Reading a Helical Minibinder Against a TFIIB-Family Protein, Step by Step

The target is a transcription initiation factor IIB family protein from Candidatus Aramenus sulfurataquae.

Target sequence: MRYSQYIRNVCFNLGMPYSEEVVELFYNMKEKKKLRGRPLKAVVGALIYITARKHGVPLSFDDIAKVLNVDKRQLIARAKSIIKENNFTIAPPPVDAYLKMVAQKLSLPELVVNDALKIAKALERDVMTKKETIVAGAIYASASMHGLKLTQRDVALASGTSEVSLRKVLKKIRGSELQLVLSGN

Starting binder, a 68-residue minibinder: SKEKERALEKFVRKSQKLIDRMAKRLEKKLKKKGLSPDEIQRKVSSVRDIQQVVKEFNYRQLAARLNQ

Co-folded model of the target and the binder:
Amino acid sequence: MRYSQYIRNVCFNLGMPYSEEVVELFYNMKEKKKLRGRPLKAVVGALIYITARKHGVPLSFDDIAKVLNVDKRQLIARAKSIIKENNFTIAPPPVDAYLKMVAQKLSLPELVVNDALKIAKALERDVMTKKETIVAGAIYASASMHGLKLTQRDVALASGTSEVSLRKVLKKIRGSELQLVLSGN
Amino acid sequence: SKEKERALEKFVRKSQKLIDRMAKRLEKKLKKKGLSPDEIQRKVSSVRDIQQVVKEFNYRQLAARLNQ
Repeated sequence: MRYSQYIRNVCFNLGMPYSEEVVELFYNMKEKKKLRGRPLKAVVGALIYITARKHGVPLSFDDIAKVLNVDKRQLIARAKSIIKENNFTIAPPPVDAYLKMVAQKLSLPELVVNDALKIAKALERDVMTKKETIVAGAIYASASMHGLKLTQRDVALASGTSEVSLRKVLKKIRGSELQLVLSGN
Repeated sequence: SKEKERALEKFVRKSQKLIDRMAKRLEKKLKKKGLSPDEIQRKVSSVRDIQQVVKEFNYRQLAARLNQ
């Protein structure tokens, strides 16, 4: 039961509401002797990441590493090993659910979110862009259209992507085309 | 309200013309890059849909302003 309290506290600090599912996965692994001397923080971090992806919670390994007080790159390497070794499936996040969670994190008005969802659906037609970057691009474009002053850094951080990736997808949206239709008076 | 309808019709016509021009320009650019017809269609359709969202937003803003 002591691991349950640790997991719940970490999830609470991350804003991850599915702590009981993480606890269940952890004890399932423990019962099946699949922990195999792996560091507790790496196992917990991996399971939090898997559960977040399943439910569309916008957590990056950076977010998780900060709360666990561990090196991000080491956590990623260990988590990937645990996921592969235990045959866990990383669900692709449902874009609409992920977008809504990021928008809530940024306190965006419902009208901005609704238009962002339409832009994200359009971006999904080009399958070359990662889901996190689709969400970031859609949110930034919609917020800009609605006159909100969001920085690219804040949107990228909330979405779990980089500013470089965000700038690339915004170029694909054809920034001049957005401006062109907006100025089509 | 006839004046309102004319302004909205002009906006739609002008906006659609700009979207079509942009889409044609993108298509030509992607053909020069040697992308497959399917890949070109996906990318051009993505941009058209995004611009349609922007057009619809601007239409709503214009319509609201004209109803003042």

Every structure and every outcome below is computed from modelled complexes of the two chains; none has been measured.

1. Q: The first step makes two swaps in the binder, L18->Y on helix 1 plus F57->I on helix 2. What does the pair do? A: It is predicted to bind worse than the starting design, so neither swap is kept. The binder's L18 rests on the target's L180; Y18 keeps that contact, adds V181, and its side chain hydrogen-bonds to the backbone of E177. F57 lies against the target's M145 and H146, while I57 keeps M145 but trades H146 for D115. Perhaps losing the aromatic ring costs more than the tyrosine returns, but with two swaps made together neither can be blamed alone.

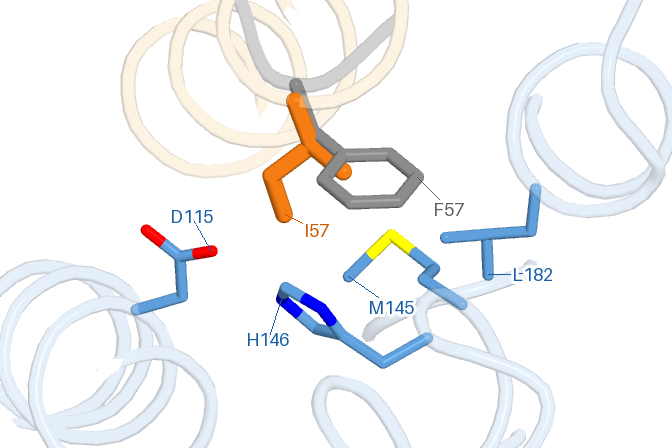
Close-up of F57->I, with the old side chain in gray, the new one in orange and target residues in blue, including D115, M145 and H146. Throughout, dashed lines are the polar contacts of just the one model drawn; only those that persist from model to model count as bonds in the text.

2. Q: R25 sits on helix 1 of the binder. What if its positive charge becomes a negative one, R25->E? A: The swap is predicted to bind better, and E25 joins the working design. The contacts do not explain why. R25 makes only a glancing contact with the target's E177, and E25 has no lasting contact with the target at all.

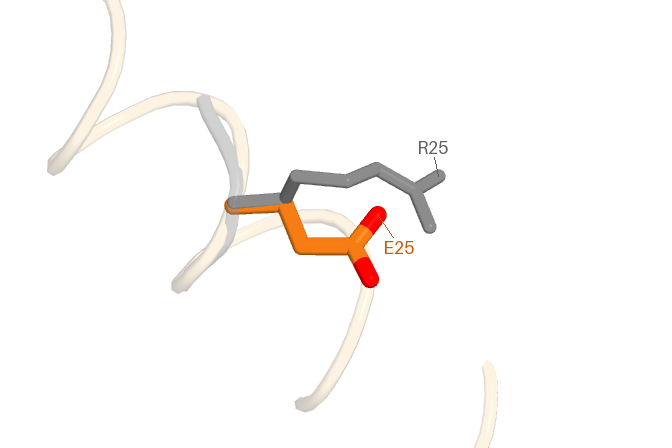
Close-up of R25->E, the old binder laid onto the new pose, with no target residue close enough to be drawn.

3. Q: Now K14->R on helix 1 plus Q51->A on helix 2. One swap keeps a positive charge; the other trims a polar side chain to a small nonpolar one. Which way does the prediction go? A: The pair is expected to help, and both swaps are carried forward. K14 has no lasting contact with the target, and R14 only grazes N185. Q51 brushes the target's G175 and S176, while A51 lightly touches L178 instead. These are faint changes that do not account for the gain, and nothing here separates one swap's share from the other's.

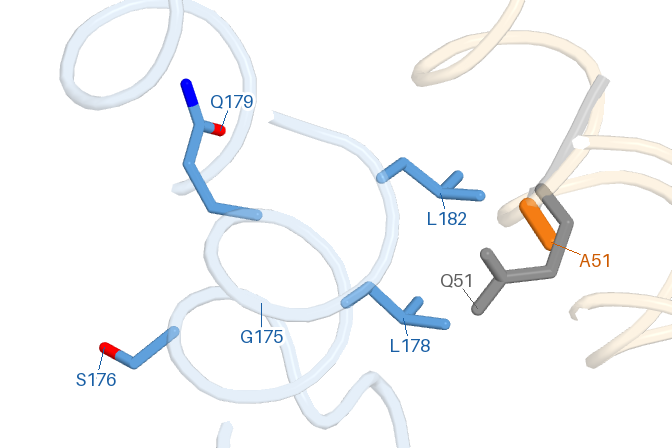
Close-up of Q51->A, with the target's G175, S176 and L178 among the residues drawn.

4. Q: Suppose A51 grows and F57 shrinks, A51->L plus F57->V, both on helix 2. Does the exchange pay? A: No, the pair is predicted to bind worse, and the working design stays as it is. L51 does fill out its contacts, lying against the target's L178 and V181. V57 keeps H146 but gives up M145, as might be expected of a smaller side chain. The whole pose also shifts: the binder's M22 loses L178 and D49 loses A122. With so much moving at once, the loss cannot be pinned on either swap.

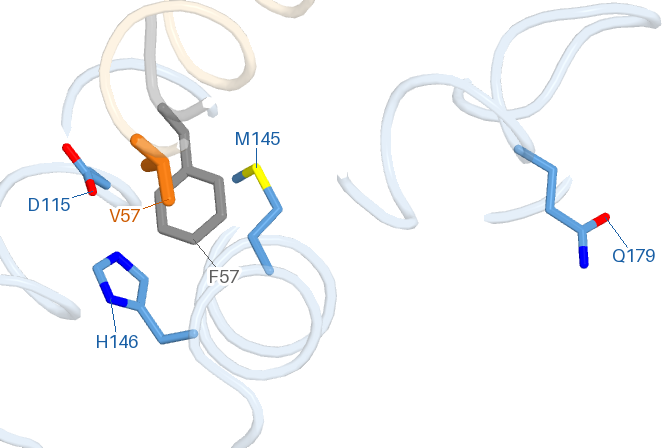
Close-up of F57->V, with the target's M145 and H146 among the residues drawn.

5. Q: V54 on helix 2 lies against the target's M145 and L182. What does a longer, still nonpolar side chain do there, V54->M? A: About nothing: predicted binding is level with the working design, which keeps V54. M54 holds on to M145 but lets go of L182. Nearby, the binder's V53 loses D115 and E56 loses its salt bridge with the target's K118. One inference is that the site accepts either side chain because both are nonpolar.

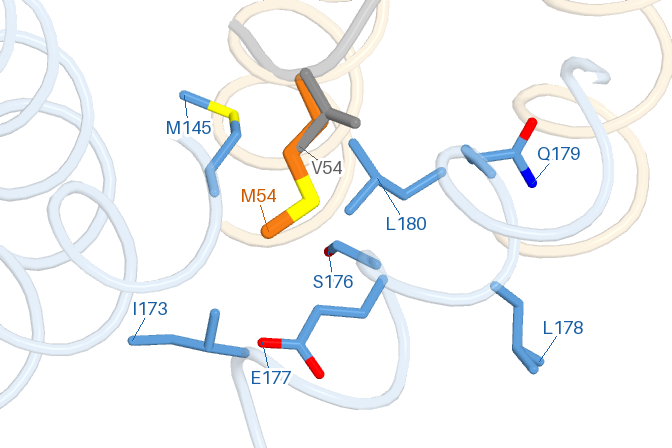
Close-up of V54->M, with the target's M145, L178 and Q179 among the residues drawn.

6. Q: Next comes L26->V on helix 1 plus F57->L on helix 2. Each replaces one nonpolar side chain with another. Is that close enough? A: The pair is predicted to bind far worse, and the working design is unchanged. Residue 26 has no lasting contact with the target before or after. At 57, the firm packing of F57 on the target's M145 and H146 fades to light touches on those two and D115. That points towards the loss of the aromatic ring, though the joint change leaves this unproven.

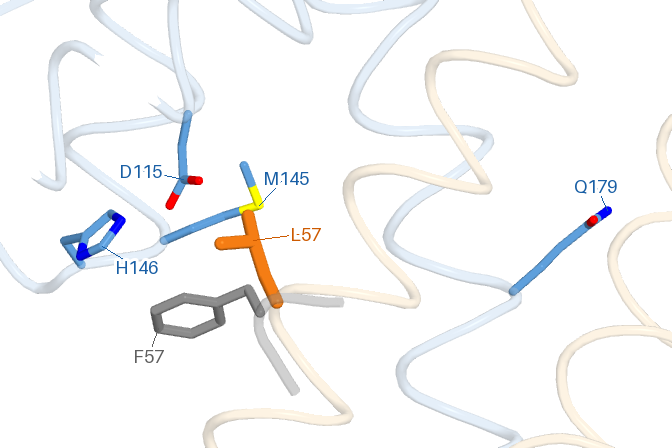
Close-up of F57->L, with the target's D115, M145 and H146 among the residues drawn.

7. Q: What if F57 is swapped alone, for a small polar residue, F57->S? A: A large loss is predicted, and F57 stays. S57 only skims the target's D115, M145 and H146, where F57 packs firmly on the last two. The binder's S45 also loses its packing on R125. A small polar side chain probably cannot replace the nonpolar surface that the phenylalanine offers.

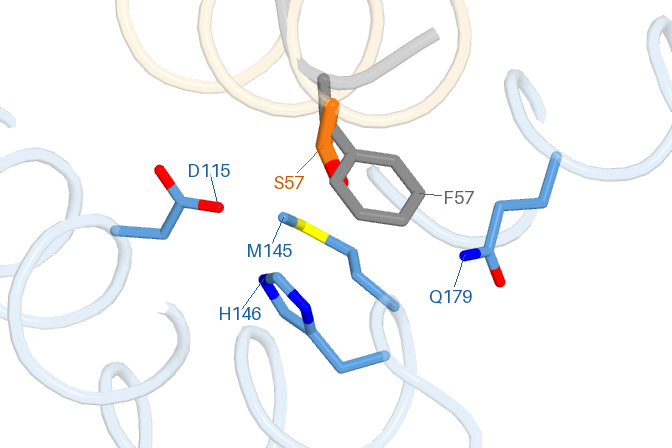
Close-up of F57->S, with the target's D115, M145 and H146 among the residues drawn.

8. Q: V47 has no lasting contact with the target. Consider V47->N plus F57->M, both on helix 2: a polar side chain at one position, a flexible nonpolar one at the other. What follows? A: The pair is expected to hurt badly, and neither swap is kept. The model does not settle on a trustworthy placement for this variant, so there are no new contacts to read. F57's packing on the target's M145 and H146 can no longer be counted on, but which swap does the damage remains open.

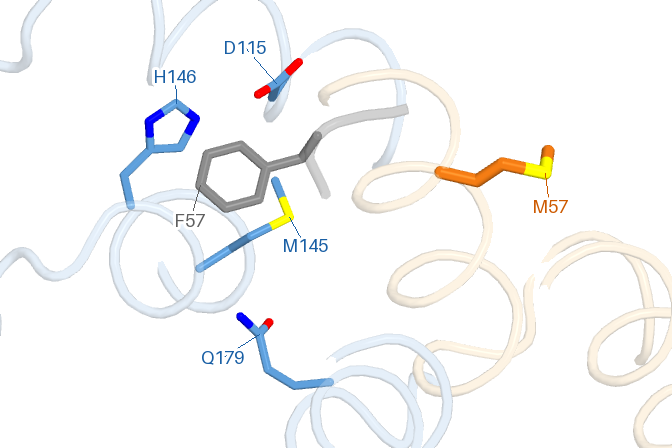
Close-up of F57->M, the variant laid onto the earlier design's pose, with the target's M145 and H146 among the residues drawn.

9. Q: D49 on helix 2 packs on the target's A122 and R125 and forms a salt bridge with R125. Can a large aromatic take its place, D49->Y? A: It is predicted to bind far worse, so D49 remains. Y49 still packs on A122, but the salt bridge is gone. The binder's S45 picks up a hydrogen bond with R125, which does not make up the difference. The likely reason is charge: tyrosine has no negative charge to pair with the arginine.

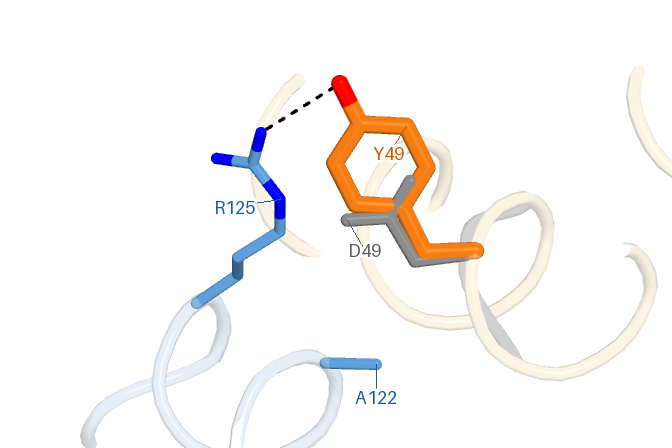
Close-up of D49->Y, with the target's A122 and R125.

10. Q: Could a long, positively charged side chain do F57's job, F57->R? A: Predicted binding falls far below the working design, which keeps its phenylalanine. R57 still packs on the target's M145, and its side chain hydrogen-bonds to that residue's backbone, but the contact with H146 disappears. A plausible reading is that a charged side chain suits this spot less well than a nonpolar aromatic one, even with a hydrogen bond gained.

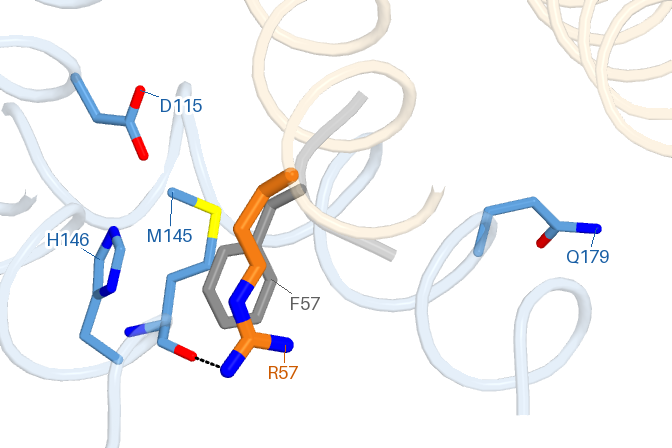
Close-up of F57->R, with the target's D115, M145 and H146 among the residues drawn.

11. Q: Position 47 comes up again, this time with a large aromatic, V47->F. What does the extra size do? A: It is predicted to bind better, and F47 enters the working design. V47 has no lasting contact, whereas F47 packs on the target's R174 and L178. The binder's L18 also gains L182, and A51 now packs on L178. Against that, D49 loses its packing on R125, and K43 lies near the like-charged K172. The gain probably comes from the larger nonpolar surface.

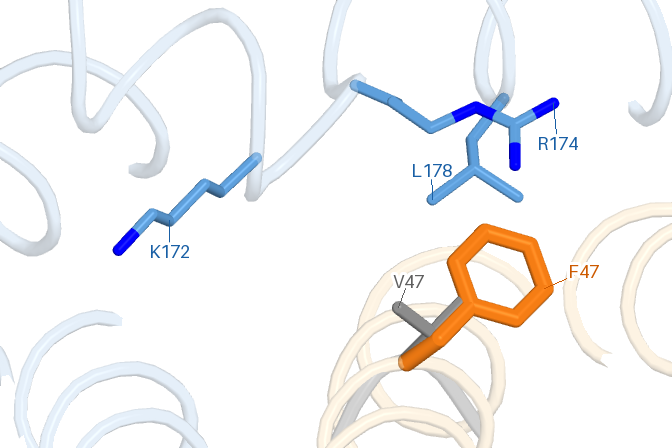
Close-up of V47->F, with the target's K172, R174 and L178.

12. Q: With F47 in place, how does F57->I fare on its own? A: It is predicted to bind worse, and F57 is retained. The contacts alone would not suggest this: I57 still packs on the target's M145 and H146 and adds D115. Elsewhere, the binder's D49 loses A122, S46 loses its packing on R125, and N58 loses a hydrogen bond with Q179, while S15 and Q61 gain hydrogen bonds. The missing aromatic ring is a reasonable suspect, but no more than that.

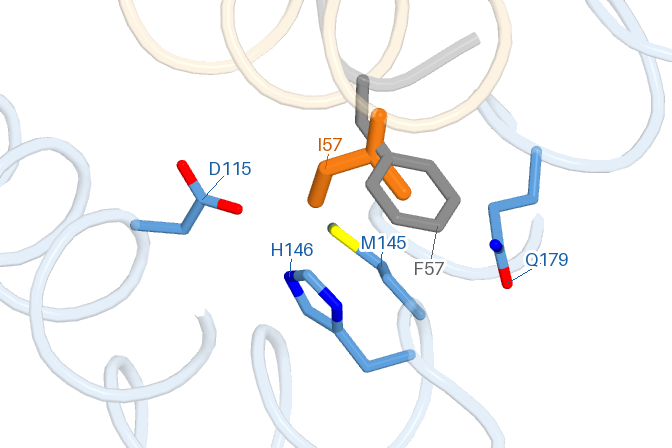
Close-up of F57->I, with the target's D115, M145 and H146 among the residues drawn.

13. Q: N58 on helix 2 hydrogen-bonds to the target's Q179 and, through its side chain, to the backbone of L182. What if that polar group gives way to a nonpolar one, N58->M? A: The prediction barely moves, and the working design keeps N58. M58 gives up both hydrogen bonds but packs on Q179, L182 and S183. The new packing may roughly offset the lost polar contacts.

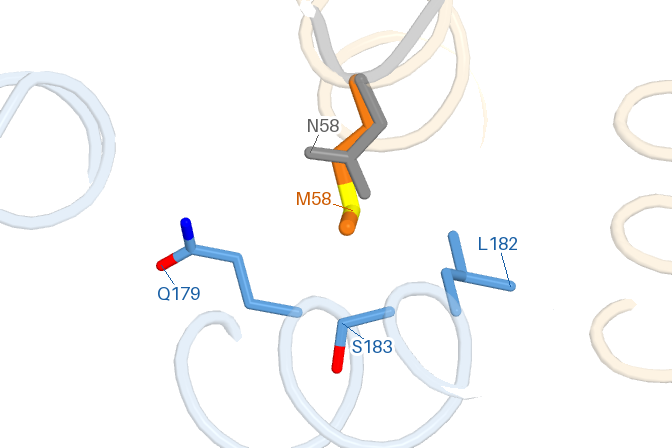
Close-up of N58->M, with the target's Q179, L182 and S183.

14. Q: L18->Y returns, now joined by F47->N. Where does that lead? A: To a far worse predicted result, with both swaps dropped. In the working design L18 packs on the target's V181 and L182, and F47 on R174 and L178. The variant has no reliable modelled pose, so its contacts cannot be compared. Replacing F47 with a small polar side chain removes nonpolar surface, a likely contributor, but the two effects are not separated.

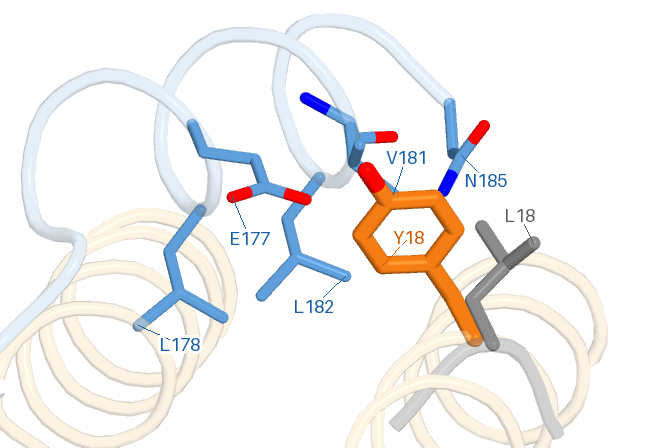
Close-up of L18->Y, the variant laid onto the earlier design's pose, with the target's L178, V181 and L182 among the residues drawn.

15. Q: A51 packs on the target's L178. Does a slightly bulkier nonpolar side chain improve on it, A51->V? A: It is expected to hurt, and by a large margin, so A51 stays. V51 keeps L178, yet the binder's L18 and I19 both lose L182. The added bulk may disturb the neighbouring fit, although its own contact survives.

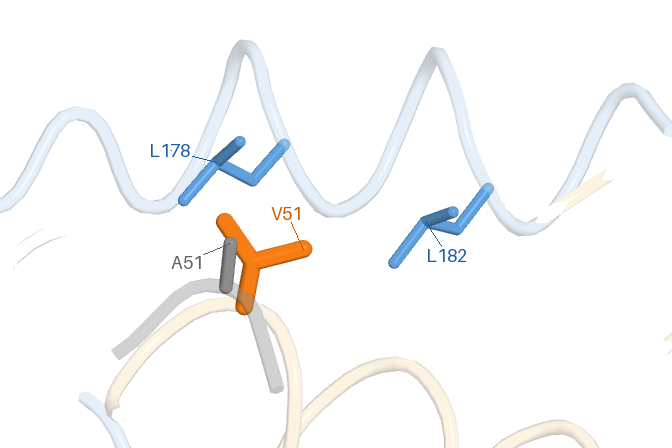
Close-up of A51->V, with the target's L178 and L182.

The best design is therefore the start plus R25->E, K14->R, Q51->A and V47->F. It is predicted to bind far better than the start, with a confidently modelled interface.

Final binder: SKEKERALEKFVRRSQKLIDRMAKELEKKLKKKGLSPDEIQRKVSSFRDIAQVVKEFNYRQLAARLNQ

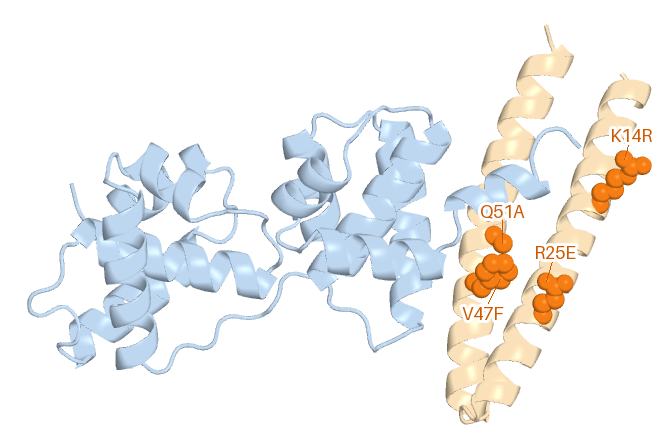
The whole final complex, with the target in pale blue, the binder in pale orange and the side chains that differ from the start as orange spheres.

What does this target want from a binder? The predictions favor a mostly nonpolar helix 2 with a few well-placed charges. Position 57 calls for phenylalanine against the target's M145 and H146. Isoleucine, serine and arginine each lose there alone, and valine, leucine and methionine lose in company. Position 47 favors a large aromatic over valine, to reach R174 and L178; asparagine appears only in losing pairs. Position 51 seems to want a small side chain beside L178: valine loses alone, leucine in a pair.

Position 49 needs its negative charge opposite R125. K43 and R60 form salt bridges with the target's D126 and D115, and I50 packs on A122, L123 and I173, but none of these three is tested. Position 54 takes valine or methionine, and position 58 asparagine or methionine, with little predicted difference. On helix 1, leucine at 18 suits the nonpolar V181 and L182; tyrosine there loses only alongside other swaps, so the case against it is unproven. Glutamate at 25 is favored for reasons the contacts do not show, and arginine at 14 is supported only jointly with A51.

The things to avoid, then, are replacing F57, removing the acid at 49 and adding bulk at 51.